User: The target is a DUF6318 family protein from Arthrobacter, possibly a single domain of it: MAASALALAACNGGGNPPGTDPTSASASASESASVTPTPTPSAAYKPADAKGKAQNVPVPVLPEAAKTETKEGLEAFADYWFKLLDYAYETGDISGLGAVTSPACELCSNITTSLSTNYEGDRWLAGGKLVTPSITTTFTPESDGSYQVLVQVQQAAISYFAPGGSQFRSPTPPSDTGNVLLVEFKDRGWYLSGLHPIR

The starting design is a 77-residue minibinder: GKKIYLLLGAIMMMLEEFEKNPNLDMSFYFKQLDVDEYEFDDDFNEEDFEEFFESLKKAKTPEEVLEAFRKFLEKKQ

Backbone model:
Amino acid sequence: MAASALALAACNGGGNPPGTDPTSASASASESASVTPTPTPSAAYKPADAKGKAQNVPVPVLPEAAKTETKEGLEAFADYWFKLLDYAYETGDISGLGAVTSPACELCSNITTSLSTNYEGDRWLAGGKLVTPSITTTFTPESDGSYQVLVQVQQAAISYFAPGGSQFRSPTPPSDTGNVLLVEFKDRGWYLSGLHPIR
Amino acid sequence: GKKIYLLLGAIMMMLEEFEKNPNLDMSFYFKQLDVDEYEFDDDFNEEDFEEFFESLKKAKTPEEVLEAFRKFLEKKQ
């Protein structure tokens, strides 16, 4: 454990601190190994563009309200779910979505498969920012216990880049759509079981 | 196809949204409705849904949505 000024861990390093301390033999580290970077303060967010992938994208956090089976909790979860989708568009990381989405949601599976495919080969997306200006629910369970939520979803245009900055498919234009979510509360958490655009 | 009850639930939620936001343009939610995307039950025929969807696409106010809904329900004998 060095004095690192830096020893403050960078916030984006894949989540793996050196599990070390200490019996890790760093004896040879005393050579001119100043090339080891000094840890820096939290790295700044940088959105994706033609020159590269997004960096240091904040991971959405489940809001406290979303931990209870209330109208406010359901609304908070719907918002959180779309923040996870926005994160997936920006980073290609669909794991957070997967943790709160039922395999029964066919459209969700199609979206996450498409995202995974678009991120293959060191490719990436730019743009595609999602916002949800309207989230509405009557908070009335259906006969199967699920709830319906109406969400207005606006998504900015998406550009699709390959290494070197060439575009591997035509951009997706912006959209503004109404969507019905089917959401269930079980095992002390919310899960999206359906996603249905109004069209 | 989708089940029609999802659209009906959306209408109920939109009417609640109008109580909060009375200047919303209701036609936003319905502008791309396509009857061929839906599964229908035995209580209504497809022509009644086509008329209903066309009315919803043109509706801009809660009153116009309710009128479209009222006319649709009158077709159920």

Where does it sit?

Model: Mainly on target strands carrying Thr136, Leu150, Gly178 and His196, and on the tail ending in Ile198 and Arg199. Every structure and outcome here comes from computation, not measurement. Each round alters the current lead and is compared with it. Substituted residues are the binder's, and the residues they touch are the target's.

User: What happens with Tyr29 to Phe and Phe53 to Tyr?

Model: Tyr29, in helix 2, lies against Leu150 and Gly178; Phe53, in helix 3, has no lasting contact. The variant ranks far lower, with no reliable placement on the target. Losing Tyr29's hydroxyl may matter, but the two substitutions cannot be separated.

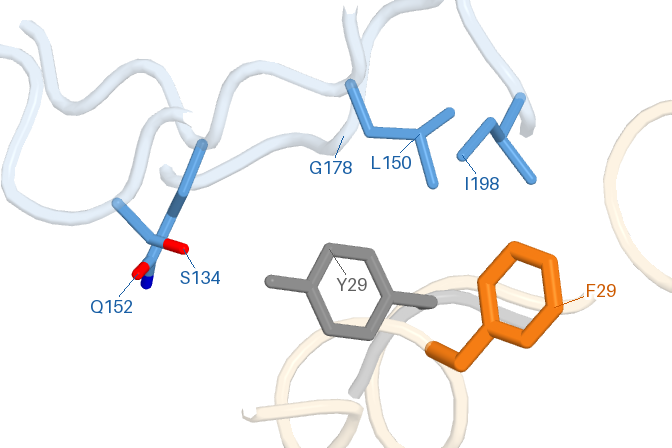
Tyr29 to Phe near Ser134, Leu150 and Gly178, with the old side chain gray, the new one orange and target residues blue. These views use one predicted model apiece and draw its polar contacts as dashes; the text goes by what most predictions agree on, which may be fewer bonds.

User: And Met13 to Ile?

Model: From helix 1, Met13 touches Thr136, Thr137, Gln148, Val149 and Leu150. The predicted effect is positive, making this the current lead. Ile13 trades Thr137 and Val149 for Thr138. A compact, branched side chain probably suits this strand surface better than flexible methionine.

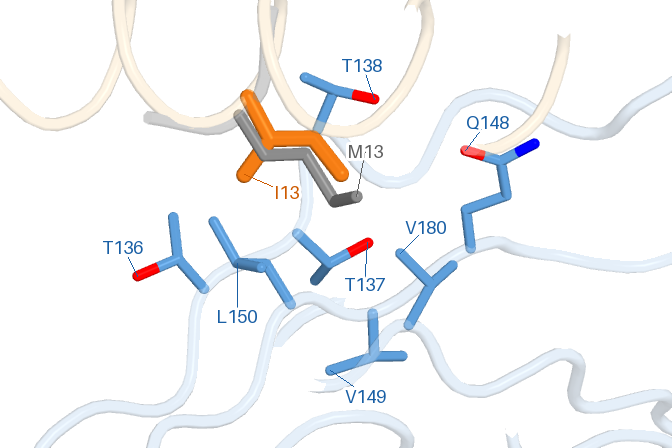
Met13 to Ile among Thr136, Thr138, Gln148 and Leu150.

User: What about Met14 to Gly with Tyr38 to Trp?

Model: Met14, in helix 1, rests on Leu150, and loop residue Tyr38 on Arg199. The pair ranks higher and is carried forward. Gly14 only grazes Leu150, while Trp38 hydrogen-bonds to Arg199's backbone. The binder's Glu16 also gains a salt bridge to Lys71, and its Glu17 a hydrogen bond to Ser134. Trp38 may anchor the tail, though this round isolates neither substitution.

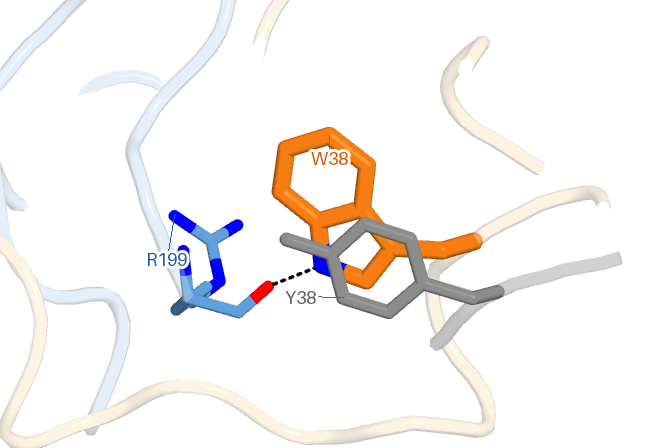
Tyr38 to Trp beside Arg199.

User: Suppose Leu24 goes to Phe, Gln32 to His and Val35 to Pro?

Model: All sit in loops, and only Gln32 has a steady partner, Arg199. This design is predicted to bind better and becomes the current lead. Phe24 brushes Ser134, Thr136 and Leu150, His32 skims Arg199, and Pro35 makes no stable contact. The binder's Phe28 gains Gly178, while the Lys71 salt bridge and Glu17's bond to Ser134 disappear. Helix 2 may settle better, but no single substitution can be credited.

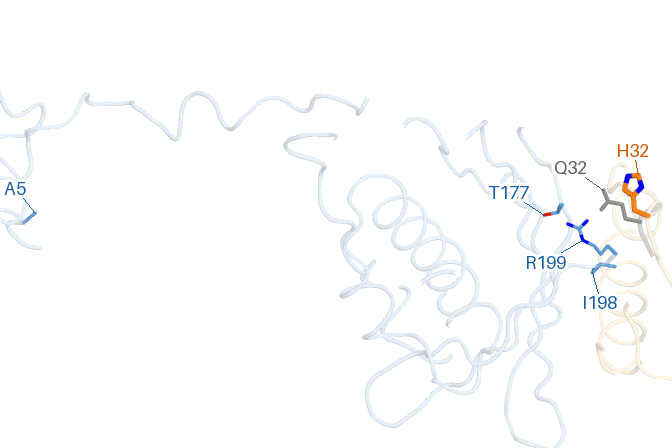
Gln32 to His near the target's Thr177, Ile198 and Arg199.

User: How do Leu6 to Ile and Trp38 to Tyr fare?

Model: Leu6, in helix 1, meets Leu182 and His196; Trp38 now lies on Ile198 as well as bonding to Arg199's backbone. Together they rank lower. Ile6 swaps Leu182 for Val180, and Tyr38 hardly reaches Ile198 or Arg199, suggesting a looser hold on the tail.

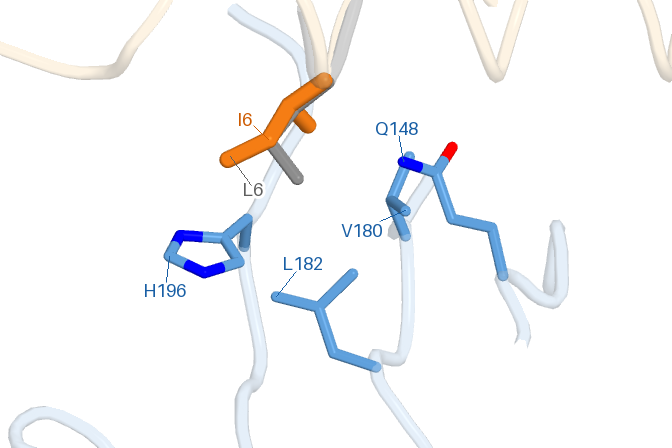
Leu6 to Ile near Val180, Leu182 and His196.

User: What if Trp38 to Tyr comes with Glu17 to Gln and Glu37 to Asp?

Model: Trp38 holds the tail, Glu17 in helix 1 touches Thr136, and Glu37 in the loop leans on Arg199. The predicted effect is strongly negative. Gln17 keeps Thr136, Asp37 forms a salt bridge with Arg199, and Tyr38 bonds to that residue's backbone but leaves Ile198. The binder's Lys2 loses His196 and Pro197. The new charge pair apparently cannot offset these losses.

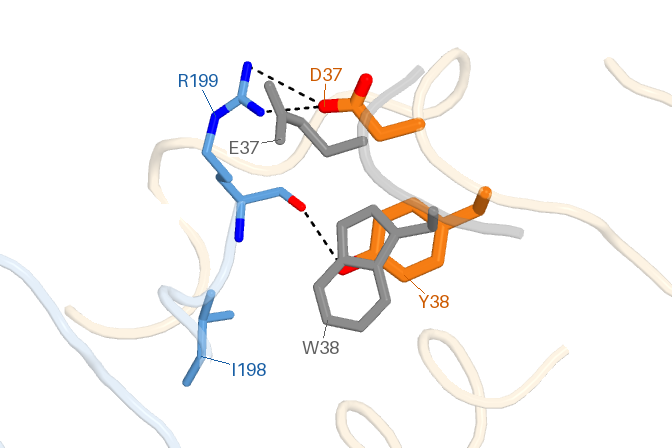
Trp38 to Tyr and Glu37 to Asp beside Ile198 and Arg199.

User: Does Gly1 to Met matter?

Model: Gly1, at the binder's tip, has no steady partner. The variant is predicted to bind worse. Met1 finds none either, but the binder's Lys2 loses His196 and Pro197, and its Trp38 loses Ile198. Added bulk may displace the neighboring lysine.

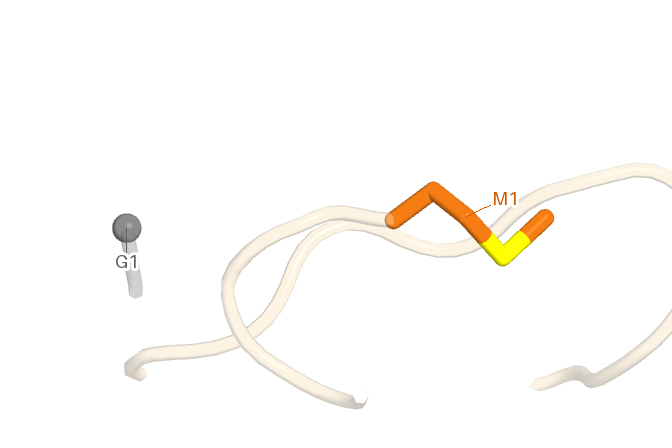
Gly1 to Met, with the old binder laid onto the new pose and no target residue close enough to draw.

User: And Leu6 to Ile alone?

Model: Leu6 contacts Leu182 and His196. The ranking is essentially unchanged, so the current lead stays. Ile6 touches Val180 and His196; this largely hydrophobic patch seems to accept either shape.

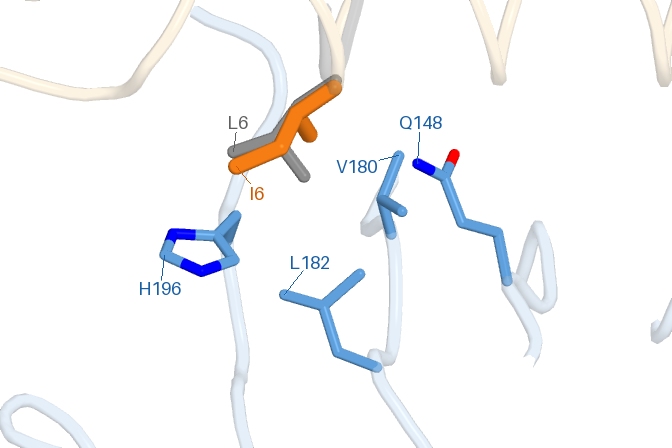
Leu6 to Ile beside Val180, Leu182 and His196.

User: What about Trp38 to Tyr alone?

Model: Trp38 covers Ile198 and bonds to Arg199's backbone. Tyrosine ranks lower. It keeps the bond but lies against Arg199 instead of Ile198, and the binder's Lys2 slips off His196. The larger indole probably bridges the two tail residues better, which could also explain the drop when this substitution accompanies Ile6.

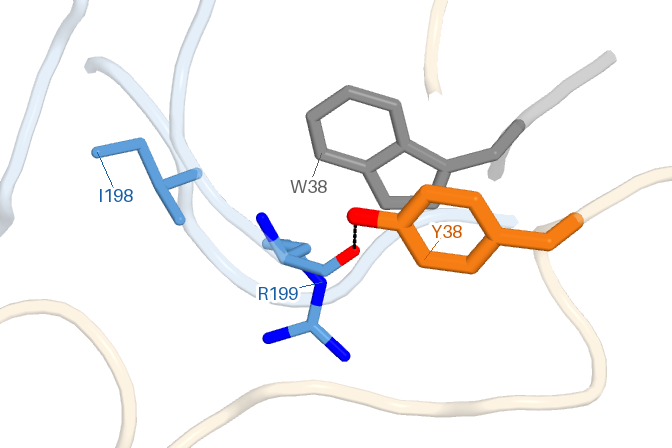
Trp38 to Tyr next to Ile198 and Arg199.

User: Now Leu6 to Ile, Met26 to His and Phe40 to Tyr?

Model: Leu6 sits on Leu182 and His196; Met26 in helix 2 and Phe40 in a loop have no lasting contacts. The predicted effect is negative. Ile6 shifts to Val180, and His26 and Tyr40 stay unengaged. Trp38 loses its bond to the target's Arg199, and Lys2 its contact with His196. Since Ile6 alone is neutral, the other substitutions may disturb the binder indirectly.

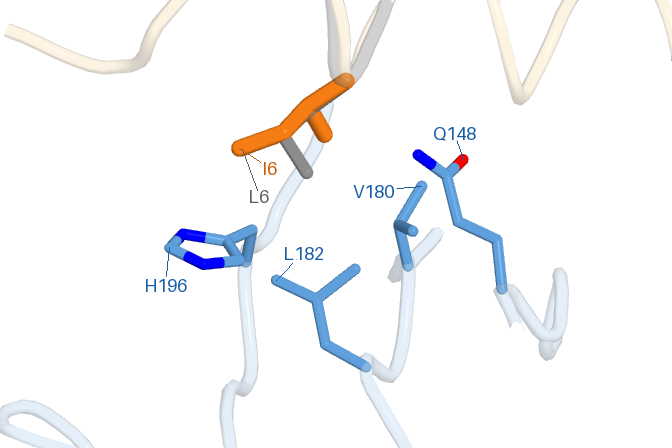
Leu6 to Ile with Val180, Leu182 and His196 nearby.

User: What comes of Ile13 to Met with His32 to Gln?

Model: Ile13 touches Thr136, Thr138, Gln148 and Leu150, while His32 skims Arg199. Restoring both starting residues ranks far lower. Met13 resumes its former contacts, Gln32 rests on Arg199, and the Lys71 salt bridge returns, but the binder's Phe28 loses Gly178 and its Trp38 loses Ile198. Given isoleucine's earlier advantage, Met13 probably accounts for part of the fall.

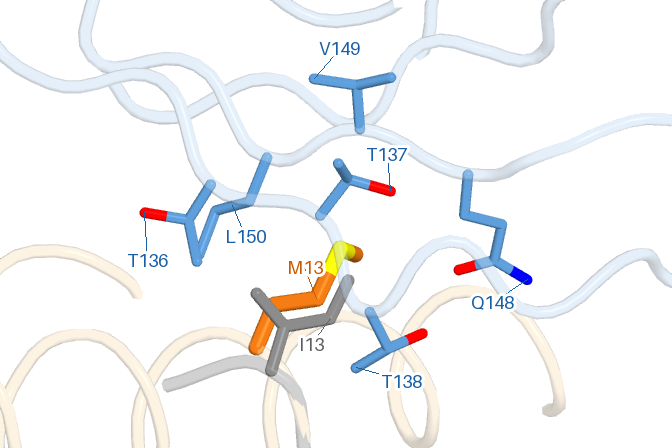
Ile13 to Met near Thr136, Gln148 and Leu150, with the old binder laid onto the new pose.

User: How about Leu6 to Ile, Glu16 to Asp and Met26 to His?

Model: Leu6 meets Leu182 and His196, Glu16 in helix 1 touches Thr138, and Met26 has no steady partner. The variant ranks about level and is not kept. Ile6 again reaches Val180, Asp16 retains Thr138, and His26 stays unengaged. His26 thus looks tolerable, pointing tentatively to Tyr40 in the earlier decline.

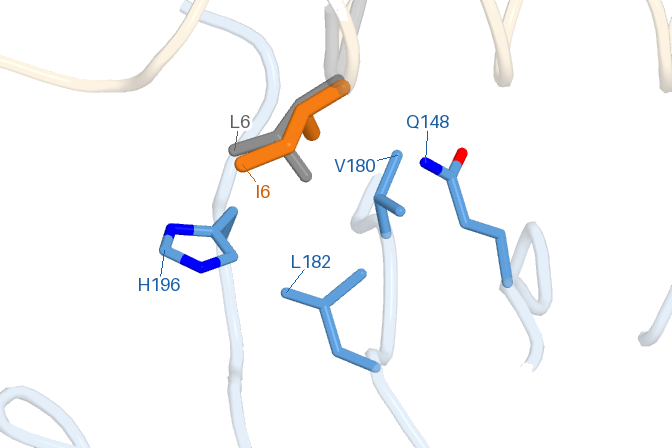
Leu6 to Ile against Val180, Leu182 and His196.

User: And Phe28 to Leu with Tyr29 to His?

Model: Phe28, in helix 2, spans Gln152, Asp176, Thr177 and Gly178. Tyr29 lies on Leu150, Gly178 and Ile198 and hydrogen-bonds to Ser134. The pair is predicted to bind far worse, with no dependable pose. Glycine leaves room for broad rings, which smaller replacements may fail to fill; their separate effects are unknown.

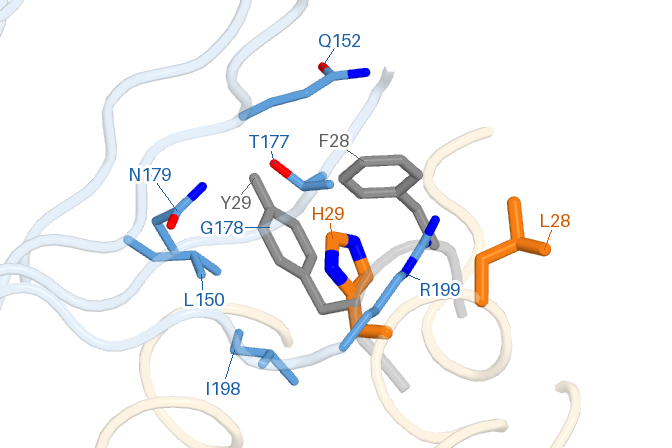
Tyr29 to His and Phe28 to Leu around Leu150, Gln152, Gly178 and Ile198.

User: What do Leu7 to Val and Glu16 to Asn do?

Model: Leu7, in helix 1, just brushes Ile198, and Glu16 touches Thr138. The predicted effect is negligible, leaving the current lead in place. Val7 has no steady contact, while Asn16 keeps Thr138, so a charge at position 16 seems dispensable.

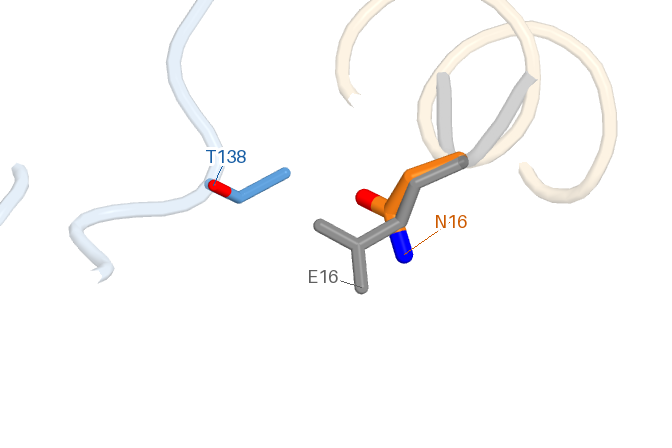
Glu16 to Asn beside Thr138.

User: What about Ile13 to Tyr and Asp34 to Gly?

Model: Ile13 fits against Thr136, Thr138, Gln148 and Leu150; loop residue Asp34 grazes Arg199. This ranks much lower, and its placement is unreliable. Tyrosine may be too bulky here, although Gly34 could also loosen the loop.

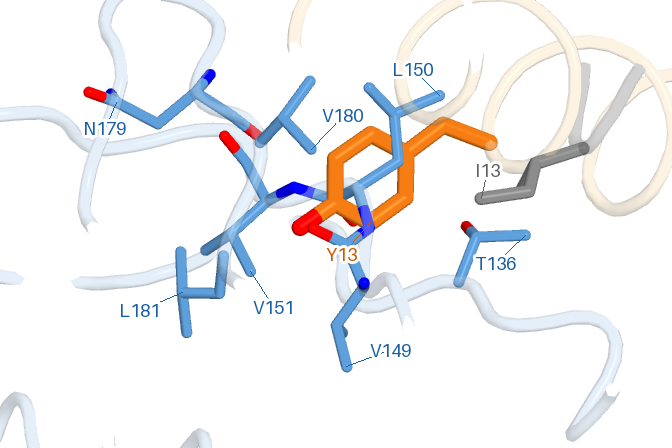
Ile13 to Tyr near Thr136, Leu150 and Val180, with the variant laid onto the earlier design's pose.

User: And Leu6 to Lys with Phe28 to Leu?

Model: Leu6 contacts Leu182 and His196, and Phe28 covers Gln152 and Asp176 through Gly178. The predicted effect is sharply negative, and no trustworthy pose emerges. A charge on the hydrophobic patch, the lost ring, or both could be responsible.

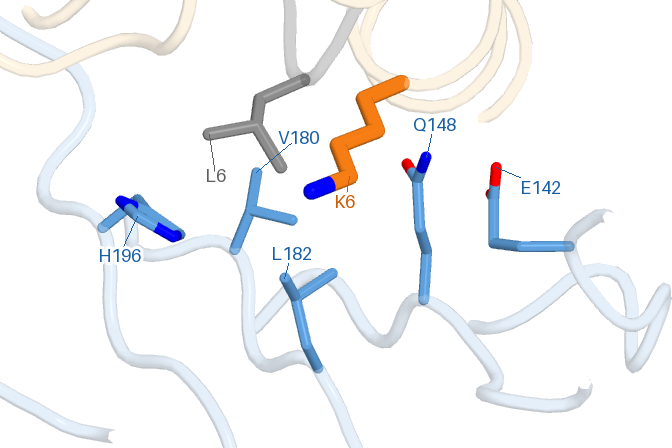
Leu6 to Lys near Val180, Leu182 and His196.

User: Which design is best overall?

Model: The one from round four, carrying Ile13, Gly14, Phe24, His32, Pro35 and Trp38. It ranks far higher than the start, with a confidently predicted interface: GKKIYLLLGAIMIGLEEFEKNPNFDMSFYFKHLDPDEWEFDDDFNEEDFEEFFESLKKAKTPEEVLEAFRKFLEKKQ

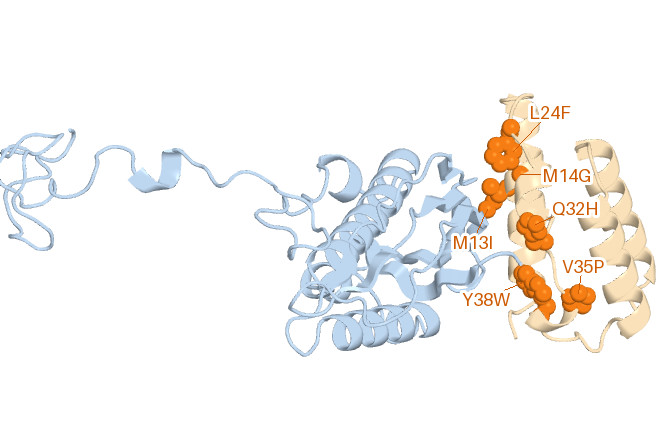
The final complex, with the target pale blue, the binder pale orange and side chains that differ from the start as orange spheres.

User: So what does this target want?

Model: The predictions favor a compact, branched hydrophobic residue at binder position 13, against Thr136 and Leu150, and leucine or isoleucine at 6, by His196. They favor keeping Phe28 and Tyr29 over Gly178, though neither is tested alone. The target's tail suits Trp38, which covers Ile198 and bonds to Arg199's backbone, and Lys2, which bonds to Pro197's backbone, with glycine preceding it. Position 16 accepts Glu, Asp or Asn.

They disfavor methionine at 1 or 13 and tyrosine at 38. On evidence from combined substitutions only, they also argue against tyrosine at 13, lysine at 6 and smaller side chains at 28 or 29. Close packing appears to count for more than added salt bridges.